Researcher: The binder covers a helical surface of small ribosomal subunit protein uS15 from Roseiflexus castenholzii, where a hydrophobic patch lies among arginines, beside a basic tail.

The target is: MALEKDEKTAIITDYQIHSSDTGSPQVQVALLTERINGLIEHLKVHPHDHHSRRGLLKLVGRRRRLLAYLASKDKDAYRKLIDSLGLRR

The starting minibinder, 86 residues long, is: SDVVLIEFIMKMAQSYVDAVKEEKLNRKQLKQYRETIKELLPELRDYLSDFEKEEDSEDVDEAIKRIKKIIKELKKALKKVEKLLQ

Backbone model:
């Protein structure tokens, strides 16, 4: 499920490192998390939507790789992000 | 990761395994399943690695067994799908 422009802007604002930051790992993970949650809810109603199933898997993999990158680069930023998003690992 | 997410992915993987075993998929579906199974396997392997790093418990051991089983079944399903698409 695609995010509305207003939702995307709010997420960027909440997770950006500075006002010009629209592509940081933190912002990207936050955006991916919202899209993943939306796809899960969509698939509960439309379980046979094969395209959305593949989309979910692609987003999950992308988020995992970004989280691994952040954890290797800045463990404190990683922990803060995981706590903020409610992602436990 | 999120417990809800991993259980959703496990249920999805099982549905793909079951559908391949029933052998009623047309060629378009076989191609879709091939691509999706190829995407499922690395995600499940990553989850398995995560659980193997956790402290031992009955719940963790059971999760590891479930994930290993579904990975094995997905590999068999992928092999069958690729043979049928030859």
């Amino acid at each position: 499920m695609a995010l509305e422009k207003d939702e995307k802007t709010a997420i960027i604002t909440d997770y950006q490192i500075h006002s010009s930051d629209t592509g940081s790992p933190q912002v990207q993970v936050a955006l991916l998390t919202e899209r993943i949650n939306g796809l899960i809810e969509h698939l509960k109603v439309h379980p046979h939507d094969h395209h959305s199933r593949r989309g979910l898997l692609k987003l999950v993999g992308r988020r995992r790789r970004l989280l691994a990158y952040l954890a290797s680069k800045d463990k404190d930023a990683y922990r803060k992000l995981i706590d903020s998003l409610g992602l436990r690992r | 990761s999120d417990v809800v997410l991993i259980e959703f992915i496990m249920k999805m993987a099982q549905s793909y395994v079951d559908a391949v075993k029933e052998e009623k998929l047309n060629r378009k579906q076989l191609k879709q399943y091939r691509e999706t199974i190829k995407e499922l396997l690395p995600e499940l392997r990553d989850y398995l690695s995560d659980f193997e790093k956790e402290e031992d418990s009955e719940d963790v051991d059971e999760a590891i067994k479930r994930i290993k089983k579904i990975i094995k079944e997905l590999k068999k399903a992928l092999k069958k799908v690729e043979k049928l698409l030859q």

Modeller: Its first helix covers the patch, while its second offers acidic side chains to the arginines. The structures and the effects on binding are computational predictions, and none has been tested experimentally.

Researcher: The first round is T36I. Thr36, on the binder's second helix, hydrogen-bonds to target His50 and rests against Arg54.

Modeller: The calculation favors it, so it enters the parent sequence. The isoleucine contacts target Arg53 and Arg54, probably suiting their hydrocarbon stems.

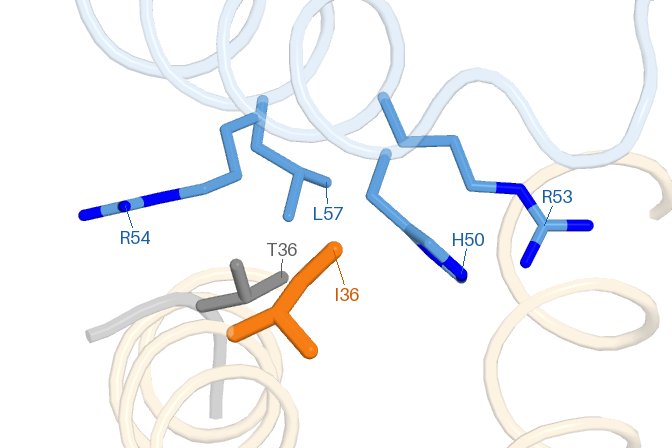
T36I beside target His50, Arg53, Arg54 and Leu57, with the old side chain gray, the new orange and target residues blue. Dashes in these pictures mark polar contacts in a single prediction; a bond that most other predictions lack is treated as absent in the text.

Researcher: What about Y33S, replacing a nearby tyrosine that grazes target His50?

Modeller: It is predicted to be helpful and is carried forward. Ser33 has no stable target contact, but binder Glu35 gains bonds to target His50 and Arg54, while binder Tyr16 leaves His50. Removing the ring may let its neighbors resettle.

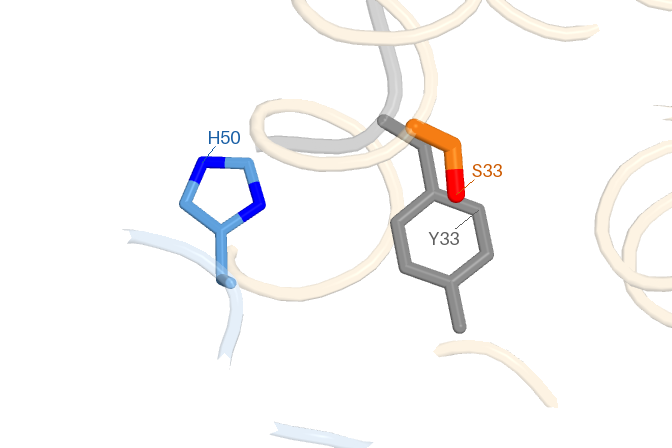
Y33S near target His50.

Researcher: Next come D2E, Y47F and E54D. Binder Asp2, on the first helix, pairs with target Arg63 and touches Leu87. Second-helix Tyr47 brushes target Val60 and Arg64, and loop residue Glu54 meets target Arg89.

Modeller: Together they are predicted to be neutral, so the parent sequence stands. Glu2 keeps the salt bridge, Phe47 contacts target Val60 and Asp54 pairs with target Arg89. Lost packing at binder Leu5 may offset any gains.

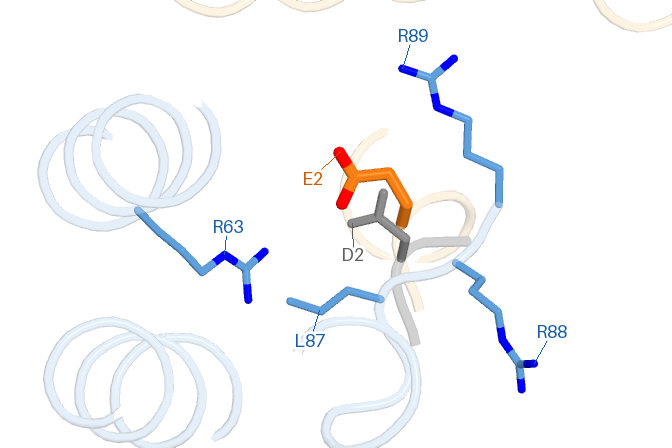
D2E with target Arg63, Leu87, Arg88 and Arg89.

Researcher: Suppose D2E and E54D come with F51W instead? Binder Phe51, on the second helix, has no consistent target partner.

Modeller: That set is disfavored by the calculation. Trp51 reaches target Arg89, but Asp54 loses it, and binder Leu5 again sheds contacts. No single swap can be blamed.

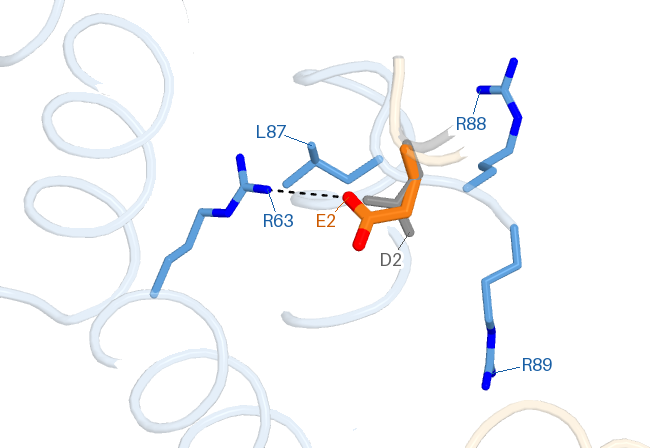
D2E near target Arg63 and tail residues Leu87 to Arg89.

Researcher: And E54D alone, shortening the side chain against target Arg89?

Modeller: It is predicted to be harmful. Asp54 forms salt bridges with target Arg88 and Arg89, so its contacts do not explain the decline.

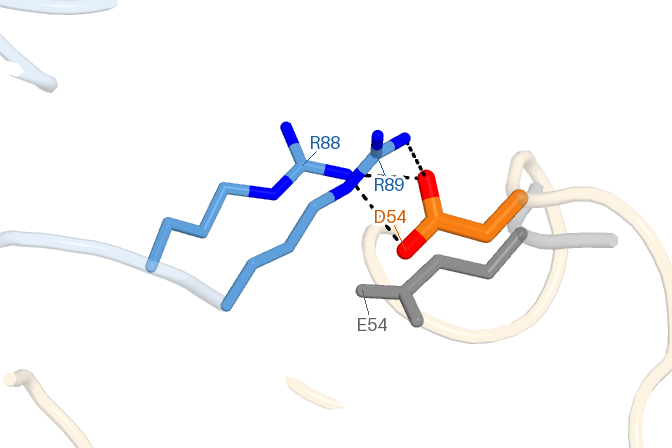
E54D with target Arg88 and Arg89.

Researcher: Now L5S, E39D and Y47K. Binder Leu5, on the first helix, sits against target Ile36, Ile40 and Val60. Second-helix Glu39 pairs with target Arg54 and touches Leu57, while binder Tyr47 makes only glancing contact.

Modeller: The calculation strongly disfavors this round. Asp39 keeps its partners and Lys47 bonds to the backbone of target Arg88, but Ser5 hardly reaches the patch, and binder Asp46 and Asp50 lose salt bridges to target Arg64. Either loss could contribute.

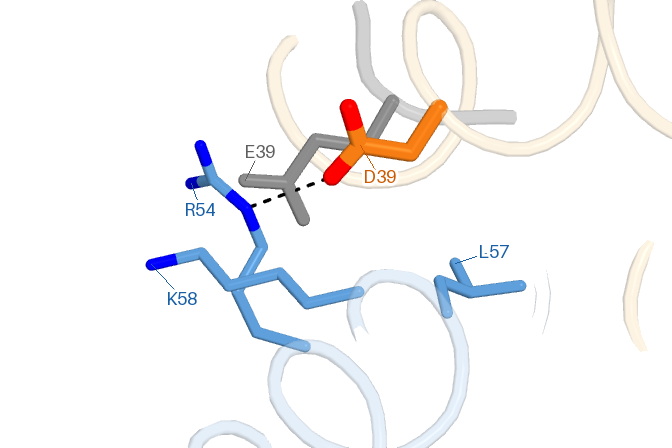
E39D with target Arg54, Leu57 and Lys58.

Researcher: What if Y47F, F51W and E54D are combined? Of the old residues, only Glu54 has a firm partner, target Arg89.

Modeller: They are predicted to be harmful. Phe47 skims target Arg64, Trp51 finds no lasting partner and Asp54 scarcely reaches target Arg89. E54D may contribute, being disfavored alone.

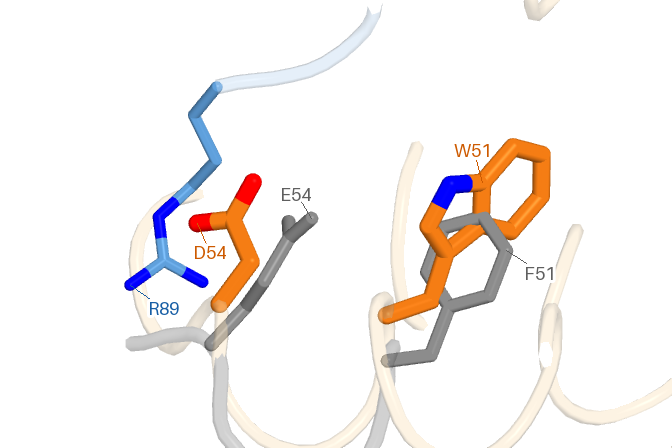
E54D and F51W near target Arg89.

Researcher: How does L5M fare, replacing the leucine against target Ile36, Ile40 and Val60?

Modeller: It is predicted to be very harmful. Met5 retains target Ile40 and Val60 but misses target Ile36, and binder Asp50 loses its salt bridge to target Arg64. Leucine's shape seems to matter beyond simple hydrophobicity.

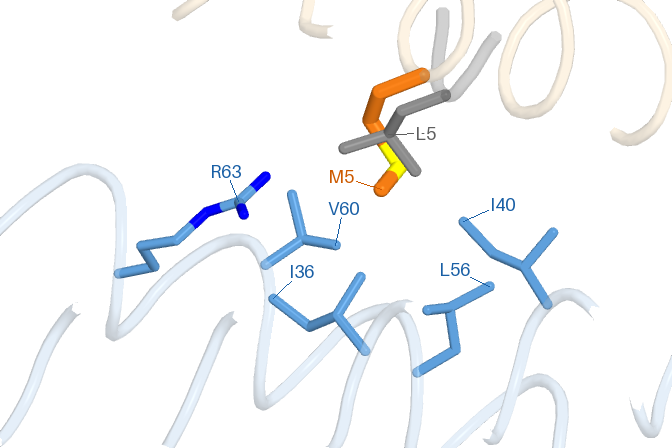
L5M among target Ile36, Ile40, Leu56, Val60 and Arg63.

Researcher: M12L changes a first-helix methionine lying against target Arg53.

Modeller: This is heavily disfavored by the calculation. Leu12 still meets that arginine, but binder Glu35 loses its bonds to target His50 and Arg54. A branched residue here may disturb the neighboring interface.

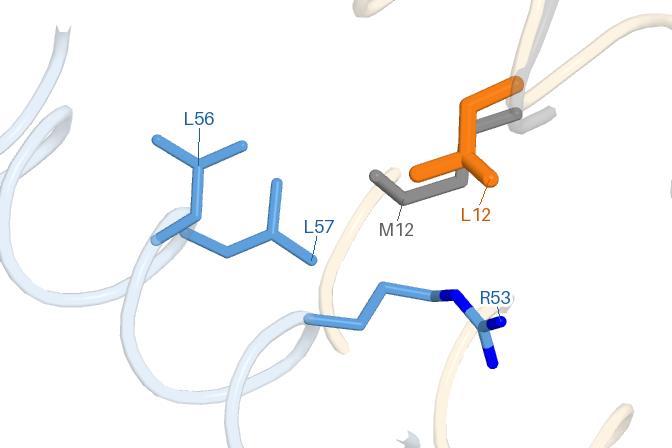
M12L with target Arg53, Leu56 and Leu57.

Researcher: What of E35Y, E39F and F51L? Both binder glutamates pair with target Arg54, Glu35 also bonds to target His50, and Phe51 has no lasting contact.

Modeller: The combination is predicted to be very harmful. The binder has no reliable placement, so new contacts cannot be read. Removing the acidic partners of target Arg54 is a plausible cause.

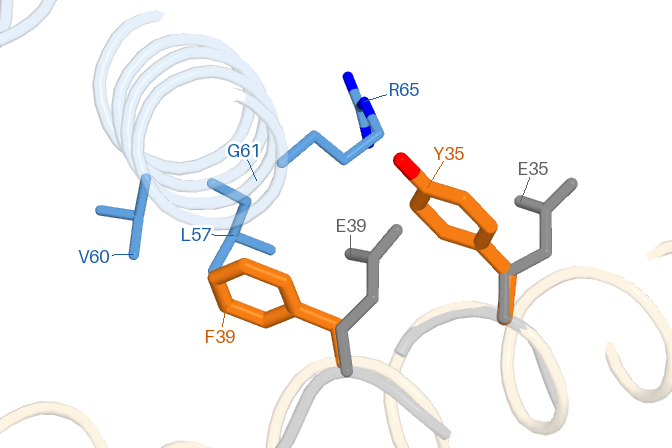
E39F and E35Y near target Leu57, Val60, Gly61 and Arg65, with the old binder laid onto the new pose.

Researcher: D46E lengthens a second-helix aspartate that leans on target Arg64 and pairs with its charge.

Modeller: It is predicted to be harmless, without displacing the parent sequence. Glu46 still touches that arginine but loses the salt bridge. New contact between binder Ile9 and target Leu57 may compensate.

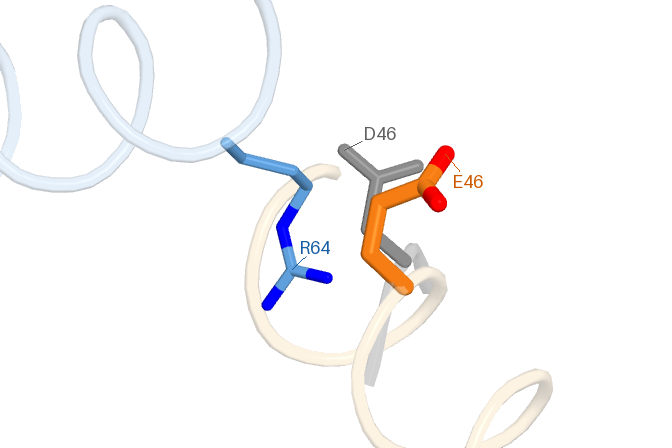
D46E beside target Arg64.

Researcher: Consider F8M, E39V and F51S. First-helix Phe8 covers target Ile40, Leu43 and Leu56, Glu39 meets target Arg54 and Leu57, and Phe51 lacks a regular partner.

Modeller: The calculation is about indifferent, so they are not kept. Met8 loses target Leu56, Val39 retains only target Leu57 and Ser51 stays unengaged. Binder Leu5 picks up target Leu56, and binder Ile9 and Met12 reach target Leu57, perhaps balancing the losses.

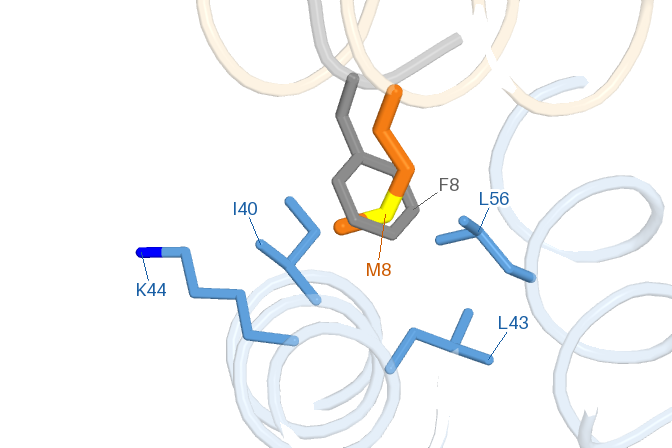
F8M with target Ile40, Leu43, Lys44 and Leu56.

Researcher: And I36D? Binder Ile36 lies against target His50, Arg53, Arg54 and Leu57.

Modeller: The calculation disfavors it. Asp36 gains a salt bridge to target Arg54 but leaves His50 and Arg53, and the binder shifts. With threonine also ranking below isoleucine, this position appears to prefer nonpolar bulk.

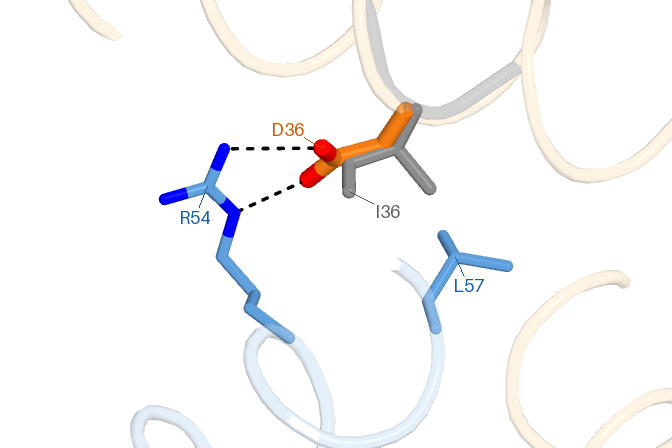
I36D with target Arg54 and Leu57, the old binder overlaid on the new pose.

Researcher: How about D2N, E43V and Y47F? Binder Asp2 meets target Arg63 and Leu87. Second-helix Glu43 touches target Val60, bonds to the Gly61 backbone and pairs with Arg64. Binder Tyr47 grazes target Val60 and Arg64.

Modeller: This round is favored by the calculation and becomes the parent sequence. Asn2 keeps target Leu87, Val43 settles against target Leu57 and Phe47 brushes target Val60. Nonpolar packing may outweigh the lost salt bridges, though no swap is isolated.

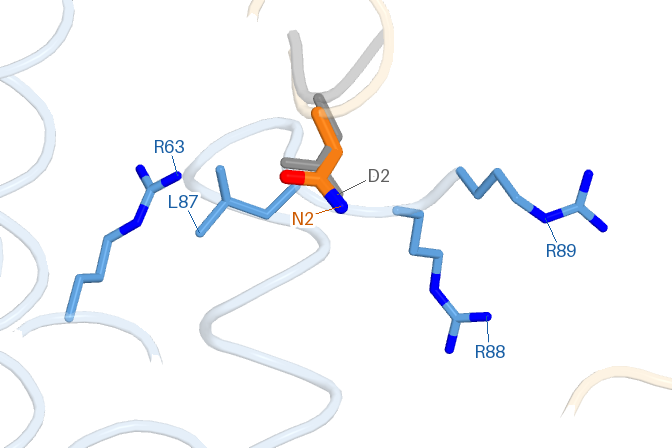
D2N with target Arg63, Leu87, Arg88 and Arg89.

Researcher: What does D46E do in this parent, where Asp46 still pairs with target Arg64?

Modeller: Here it is predicted to be slightly harmful, so aspartate stays. Glu46 again keeps contact without the salt bridge, suggesting that the shorter side chain places its charge a little better.

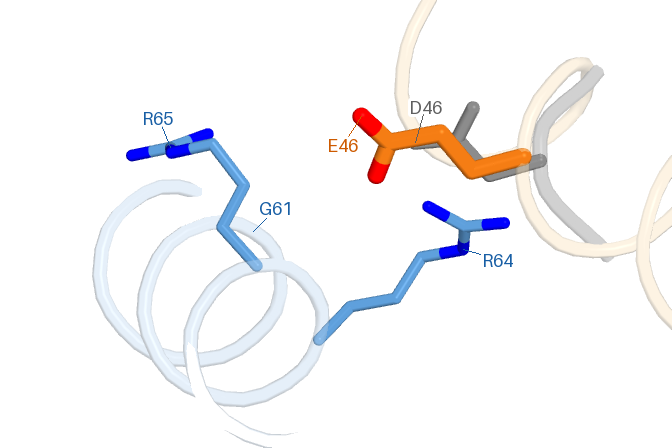
D46E with target Gly61, Arg64 and Arg65.

Researcher: Which variant ranks highest overall?

Modeller: The one carrying D2N, Y33S, T36I, E43V and Y47F, which the calculation strongly favors over the start, with a confidently modelled interface.

Its sequence is: SNVVLIEFIMKMAQSYVDAVKEEKLNRKQLKQSREIIKELLPVLRDFLSDFEKEEDSEDVDEAIKRIKKIIKELKKALKKVEKLLQ

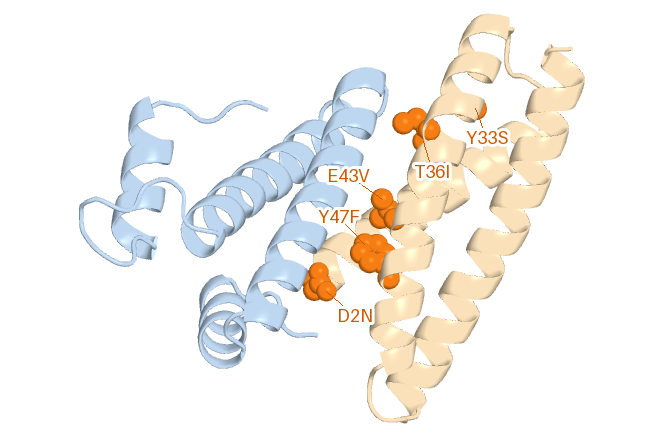
The final complex, with the target pale blue, the binder pale orange and side chains that differ from the start as orange spheres.

Researcher: So what does this target want from a binder?

Modeller: On the first helix, the predictions favor Leu5 against target Ile40 and Val60, a large hydrophobic residue at position 8 against target Leu43, and flexible Met12 along target Arg53. On the second, they favor a small residue at 33 and nonpolar Ile36 against the target's arginine stems, with Leu40 and Val43 covering target Leu57. Acids flank this core, binder Glu35 and Glu39 facing target Arg54, and binder Asp46 and Asp50 facing target Arg64.

They disfavor serine or methionine at binder position 5, leucine at 12, aspartate at 36 or 54, and the set that makes both 35 and 39 aromatic. Even on this basic surface, an added salt bridge does not reliably improve predicted binding, and side-chain fit appears to matter as much as charge.